How does a binder hold on to a surface that is both charged and greasy? This site, on a gene transfer agent protein from Rhodobacterales, mixes acidic side chains with small hydrophobic ones across helices and loops. A partner has to replace the water around the acids while fitting against the nonpolar patches between them.

Here is the target: MSASEEVQNLIQTTLRADAEVGSIVGDRIYDQAPPGTSRIYPDITFGPSDYAPENLQCLTSREETFQLDCWTRDHGRLASCRVLVDAVKDALHNADLSLSTNALVLIQVEQVRVFRDPDGLTGHGVIQVTASVEEAA

And here is the nanobody we started from: QVQLVESGGGLVQAEGSLRLSCLVSGDIIENSGMGWYRQAPGKQREFVARIGSMGSIYYADSVRGRFTISKDNSKKTLYLQMGSLQPEDTAVYYCRLSDKKVYWGQGTQVTVSS

Structure prediction before any mutation:
Amino acid sequence: MSASEEVQNLIQTTLRADAEVGSIVGDRIYDQAPPGTSRIYPDITFGPSDYAPENLQCLTSREETFQLDCWTRDHGRLASCRVLVDAVKDALHNADLSLSTNALVLIQVEQVRVFRDPDGLTGHGVIQVTASVEEAA
Amino acid sequence: QVQLVESGGGLVQAEGSLRLSCLVSGDIIENSGMGWYRQAPGKQREFVARIGSMGSIYYADSVRGRFTISKDNSKKTLYLQMGSLQPEDTAVYYCRLSDKKVYWGQGTQVTVSS
């Protein structure tokens, strides 16, 4: 399993196990959300991800960056989206977590944005998560 | 190394008020998400109110409009101002903090007599 796959799985597992995130979205944390007629709000989806190699002495390390998208519908109000985003940040930022194959050095929420989609009804929270990982050889 | 100590509970008559405090001690890395939960006899622990690390505030429907959560970062203290108390608010109230992991206090008893 690649470092990117391990980190994504860890994020998903962590959020599903968190009592406050789970009370808002249940298990609705998707790599790809169901189509509109089957979609239930609020939910969380994974967006684009990147990595940047870092060579620190004798260890191979890299920085994995993931986008999480939090989606809410509260008659156009953003407060419910801010609550969800805050709960996701609190579950992940500097969390003491472990990977199985690679070593997780640090996981941080680097940036959060909350805005209203053009439909005027959907709140959208964008969360940039960075994980510093040391790969075995 | 993080400790939470609740205080301010007690016996109060219906329609009365109480203010709970939760003192945080130990090493925390930044402004952490904090909240209040309660457990009535024979029931599961339930959410009451929280302030997230980015300042969002959220209340359970059963307490919205009657309770106010706040914190004072200089005193490292979380508060819950409880108004219009009813007998169904009787419970042990717990402070919760999320900083790397979840911490709970030992709880403070609130008893509302009719």

Residues are numbered sequentially along each chain, not by an antibody scheme. Every structure and every effect on binding came from a computer model, not from measurement.

With Tyr58 to Phe introduced in the binder's CDR2, predicted affinity fell. The tyrosine had rested against target Val83, and without its hydroxyl the model could not settle on a binding pose. That contact alone did not explain the loss, and we kept the starting sequence as the working design.

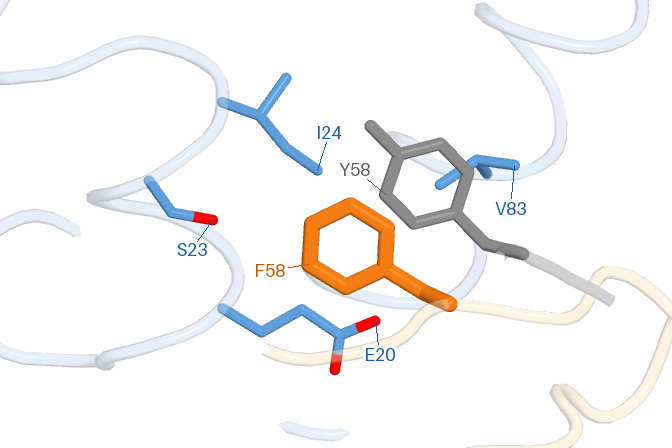
Tyr58 to Phe near target Glu20, Ser23, Ile24 and Val83, with the old side chain gray, the new one orange and target residues blue. Dashes in these pictures mark polar contacts in a single prediction; the discussion ignores those that don't recur across predictions.

In the model, Ser56 to Asn, also in CDR2, appeared to leave the binder worse at binding. Serine had lain against target Val83 and hydrogen-bonded to Asp86 through both backbone and side chain. Asparagine gave no reliable pose, perhaps because its longer amide could not stand in for a compact hydroxyl.

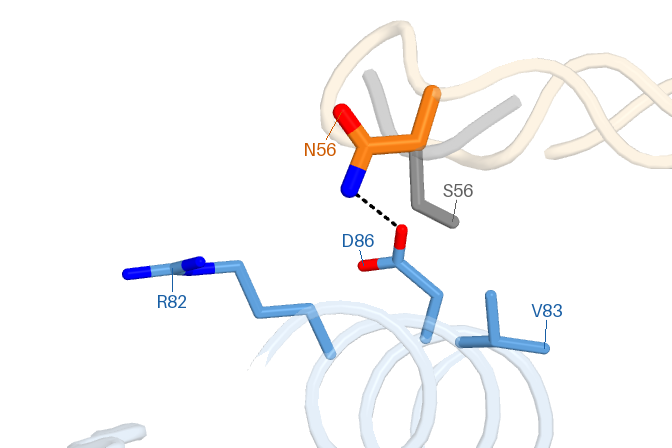
Ser56 to Asn beside target Arg82, Val83 and Asp86.

Adding Ile29 to Leu in CDR1 and Met54 to Leu in CDR2 was expected to weaken binding. Ile29 had only grazed target Asn94, while Met54 had reached Val85, Asp86, Lys89 and Val112. The new pose was uncertain, and neither change could be singled out.

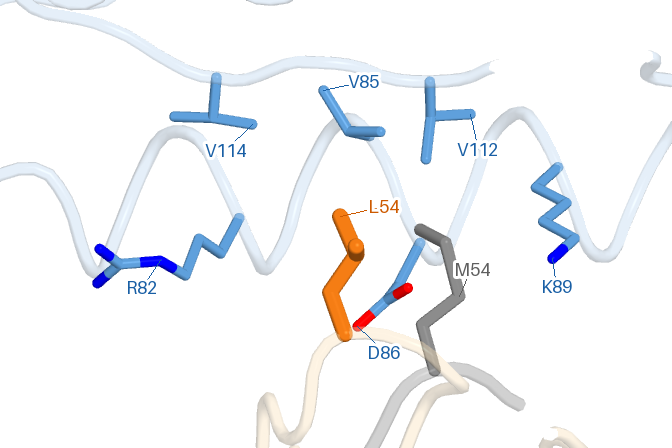
Met54 to Leu among target Val85, Asp86, Lys89 and Val112.

With Ser98 to Arg in CDR3, computed affinity rose. Serine had hardly reached target Asp90. Arginine lay along Asp90 and Ala91 and formed a salt bridge with Asp18, so its length and positive charge probably both suited this acidic patch. This variant became the working design.

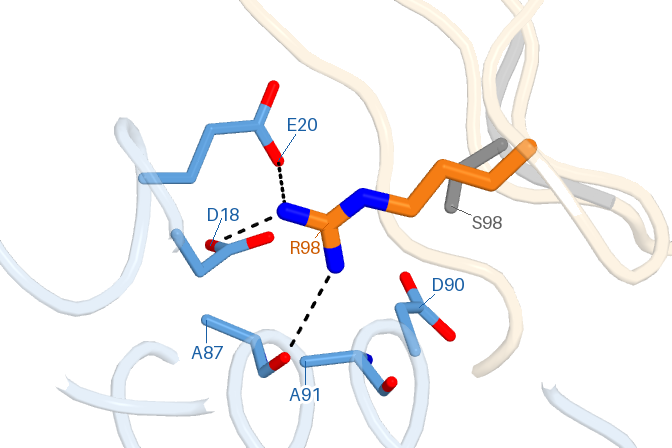
Ser98 to Arg near target Asp18, Asp90 and Ala91.

Asp99 to Asn with Lys100 to Gly, both in CDR3, appeared to make the modelled binder far better. Position 99 had no lasting contact before or after. Lys100 had shared a backbone hydrogen bond with target Asp96, whereas glycine merely brushed the loop from His93 to Asp96. These contacts did not account for the gain, although glycine may have eased the shape of the binder's loop. We carried both changes forward.

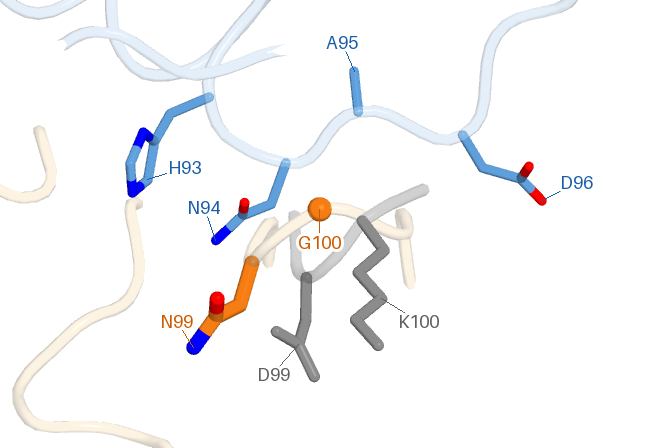
Asp99 to Asn and Lys100 to Gly by the target loop from His93 to Asp96.

Adding Ser56 to Thr was predicted to tighten binding. Threonine preserved serine's hydrogen bonds to target Asp86 and extended the packing to Arg82. Nearby, binder Arg50 picked up a salt bridge to Asp90, and binder Tyr58 met Ser23. The extra methyl group seemed to add contact without sacrificing the hydroxyl, and threonine stayed.

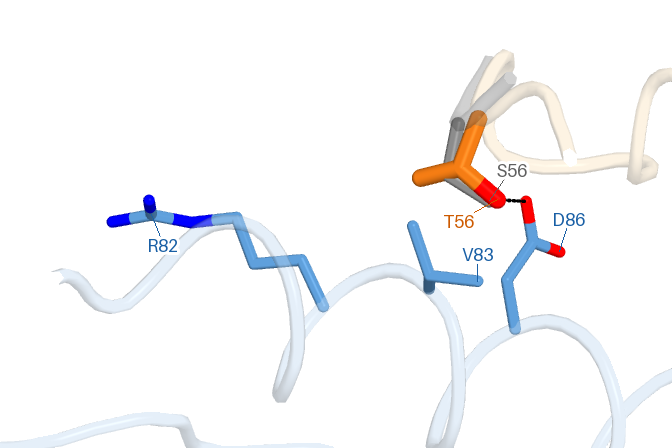
Ser56 to Thr against target Arg82, Val83 and Asp86.

With Met54 to Leu introduced alone, predicted affinity held about steady. Like methionine in the working design, leucine sat against target Asp86 and Lys89 and kept the backbone hydrogen bond to Asp86. Either nonpolar side chain apparently served here, and we retained methionine.

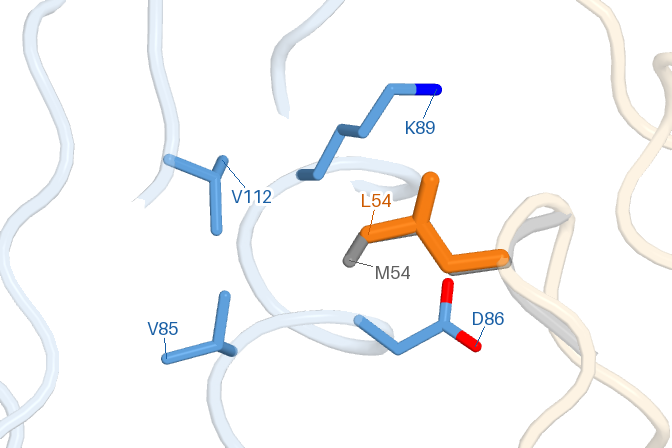
Met54 to Leu beside target Asp86 and Lys89.

In the model, Arg50 to Lys in CDR2 left the binder far worse. Arginine had formed salt bridges with target Glu20 and Asp90 and touched Ala87, and lysine yielded no dependable pose. The charge was unchanged, which suggested that arginine's reach and broad, hydrogen-bonding guanidinium group mattered.

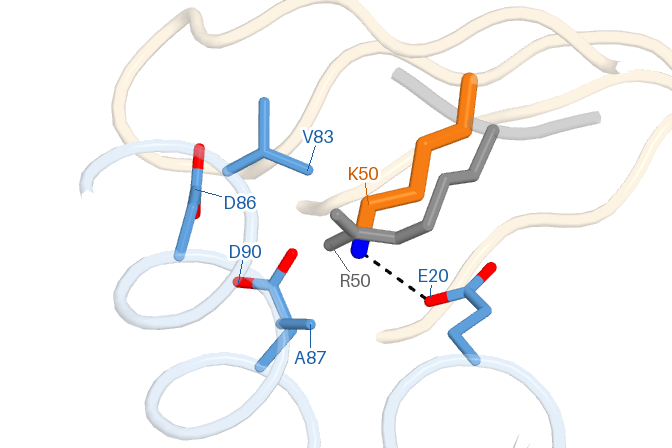
Arg50 to Lys near target Glu20, Ala87 and Asp90.

Adding Met34 to Val in CDR1 and Tyr58 to Leu was expected to strengthen binding. Position 34 stayed out of steady contact. Tyrosine had touched target Ser23, Ile24 and Val83 and hydrogen-bonded to the Ser23 backbone, while leucine nestled against Glu20, Ile24 and Val83. Binder Arg50 traded its contacts with Ala87 and Asp90 for a hydrogen bond to the Val83 backbone. Leucine may have fitted this hydrophobic patch better than a ring, but the changes were tested together, and both joined the working design.

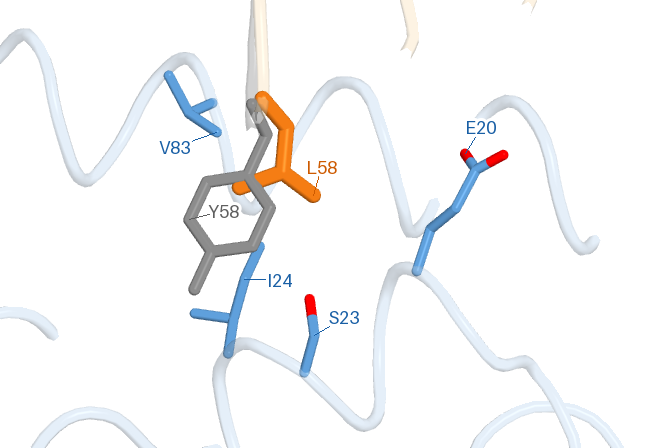
Tyr58 to Leu among target Glu20, Ser23, Ile24 and Val83.

With Met54 to Leu and Leu58 to Tyr, computed affinity fell. Position 54 kept its contacts. Tyrosine regained its hydrogen bond to target Ser23 but gave up leucine's contact with Glu20, and binder Arg50 returned to its earlier partners. Since Met54 to Leu had been neutral in the previous working design, position 58 was the likelier cause, despite the restored polar contacts.

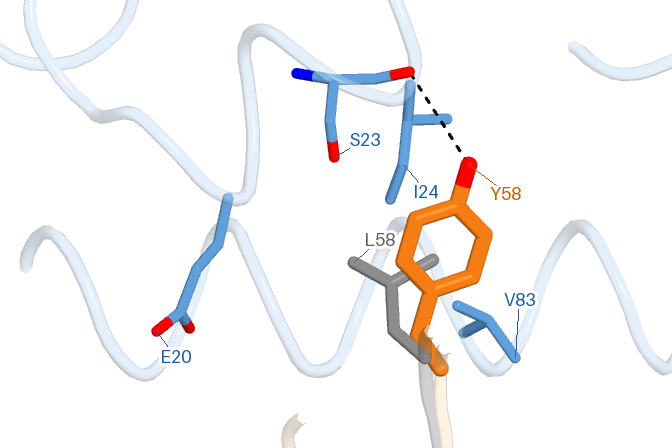
Leu58 to Tyr near target Glu20, Ser23, Ile24 and Val83.

Arg50 to Leu appeared to leave the modelled binder far worse. Leucine could supply neither arginine's salt bridge to target Glu20 nor its hydrogen bond to the Val83 backbone, and no convincing pose emerged. Taken with the lysine variant, this pointed to a need for arginine itself.

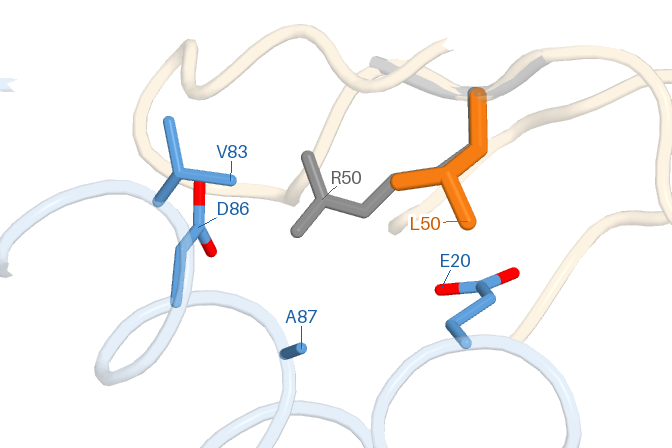
Arg50 to Leu, with the variant laid onto the earlier pose, near target Glu20, Val83 and Asp86.

Adding Met54 to Lys was predicted to make binding much weaker. Methionine had lain against target Asp86 and Lys89, but lysine held no stable contact. The pose shifted, and binder Gly55 lost its backbone hydrogen bond to Asp86. Repulsion from target Lys89 was a plausible cause.

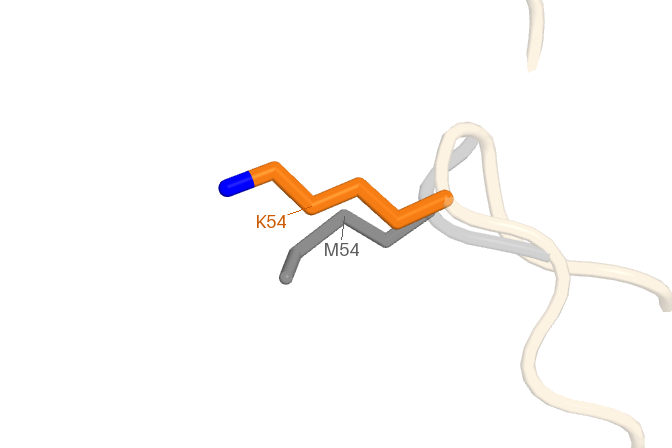
Met54 to Lys, with the old binder laid onto the new pose and no target residue close enough to be drawn.

With Gly52 to Tyr and Thr56 to Ala, both in CDR2, predicted affinity dropped sharply. Glycine had only skimmed target Asp86 and Asp90, whereas tyrosine pressed against both, along with Val83 and Ala87. Alanine lost threonine's side-chain hydrogen bond to Asp86 and its contact with Arg82. Binder framework residues Tyr37 and Phe47 also let go of Glu20. The ring may have propped the surfaces apart, though the missing hydroxyl could equally have been responsible.

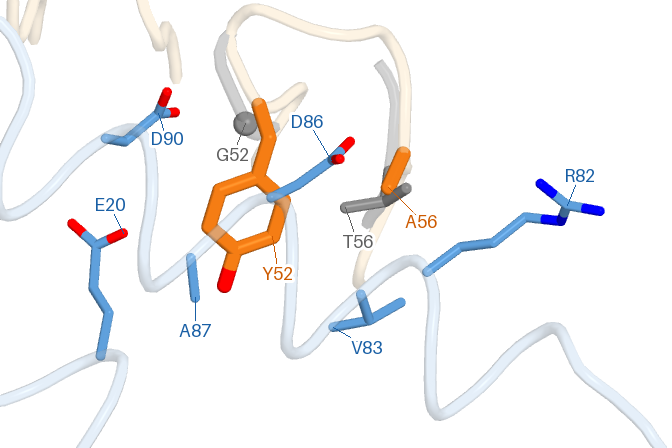
Gly52 to Tyr and Thr56 to Ala near target Arg82, Val83, Asp86, Ala87 and Asp90.

In the model, Met54 to Arg left the binder worse. Arginine kept the backbone hydrogen bond to target Asp86 but touched Val112 in place of Lys89. Even a new salt bridge from binder Arg50 to Asp86 did not compensate. As with lysine, a positive charge seemed unwelcome so near Lys89.

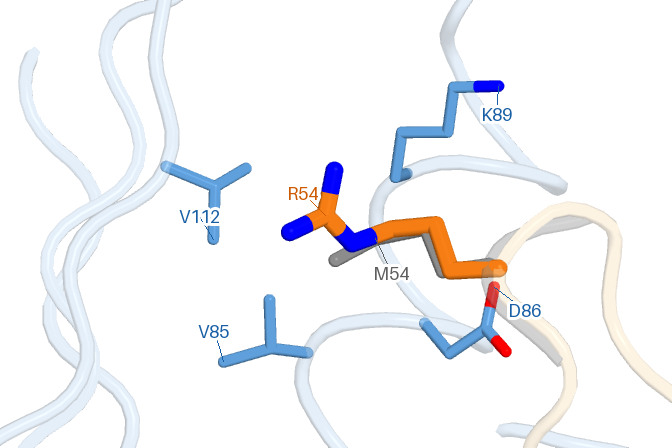
Met54 to Arg near target Asp86, Lys89 and Val112.

Adding Gly55 to Glu in CDR2 was expected to make little difference. Both residues hydrogen-bonded to target Asp86 through the backbone, and the new side chain found no partner. We kept glycine.

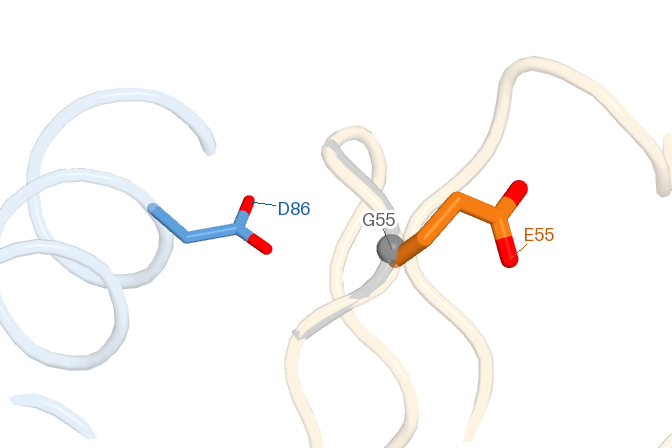
Gly55 to Glu beside target Asp86.

With Leu58 to Gly and Gly100 to Pro, computed affinity fell steeply. Leucine's packing against target Glu20, Ile24 and Val83 dwindled to a faint touch on Val83. Proline settled against Asn94, where glycine had skimmed the loop, and binder Arg98 lost a salt bridge to Glu20. An emptied hydrophobic patch or a stiffened CDR3 could each have contributed.

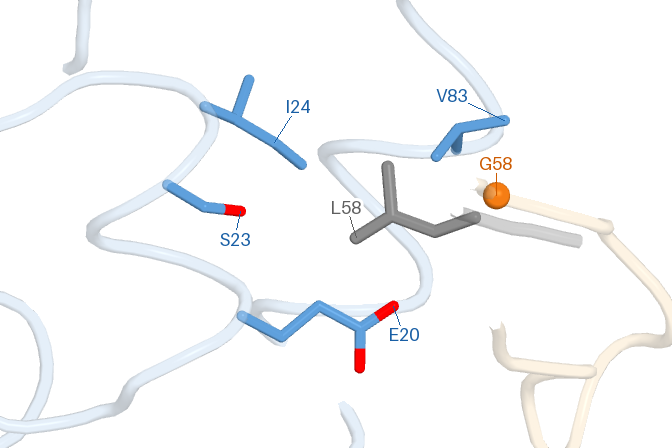
Leu58 to Gly near target Glu20, Ile24 and Val83.

The best design overall therefore carried Met34 to Val, Ser56 to Thr, Tyr58 to Leu, Ser98 to Arg, Asp99 to Asn and Lys100 to Gly. It was predicted to bind far better than the starting nanobody, with a confidently modelled interface.

Here is its sequence: QVQLVESGGGLVQAEGSLRLSCLVSGDIIENSGVGWYRQAPGKQREFVARIGSMGTILYADSVRGRFTISKDNSKKTLYLQMGSLQPEDTAVYYCRLRNGKVYWGQGTQVTVSS

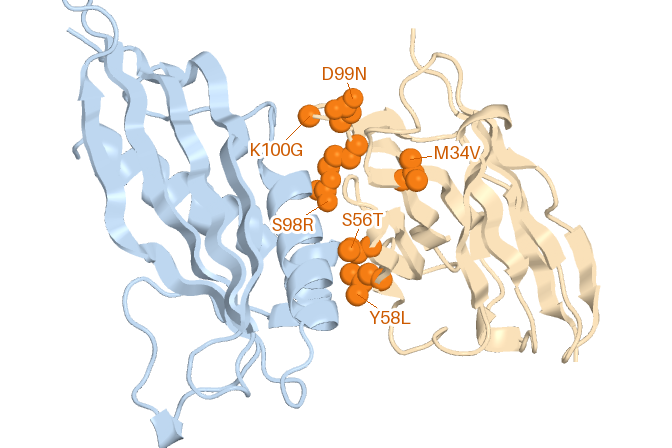
The final complex, with the target pale blue, the binder pale orange and side chains that differ from the start as orange spheres.

So what did this target want? The predictions favored arginines facing its acids: binder Arg50, Arg96 and Arg98 all paired with target Glu20, and Arg98 also reached Asp18. Binder Tyr37 and Phe47 flanked that same glutamate. In CDR2, they favored a backbone from positions 53 to 56 that hydrogen-bonded to target Asp86, with Ser53 engaging Lys89 and Asp90. The preferred side chains were a small hydroxyl at 56, ideally threonine, methionine or leucine at 54, and probably leucine at 58, over target Ile24 and Val83. In CDR3, Asn99 and Gly100 were favored as a pair.

The predictions argued against lysine or leucine at 50, a positive charge at 54, asparagine at 56 and phenylalanine at 58. They also disfavored a bulky 52 combined with loss of the hydroxyl at 56, and an emptied 58 combined with proline at 100.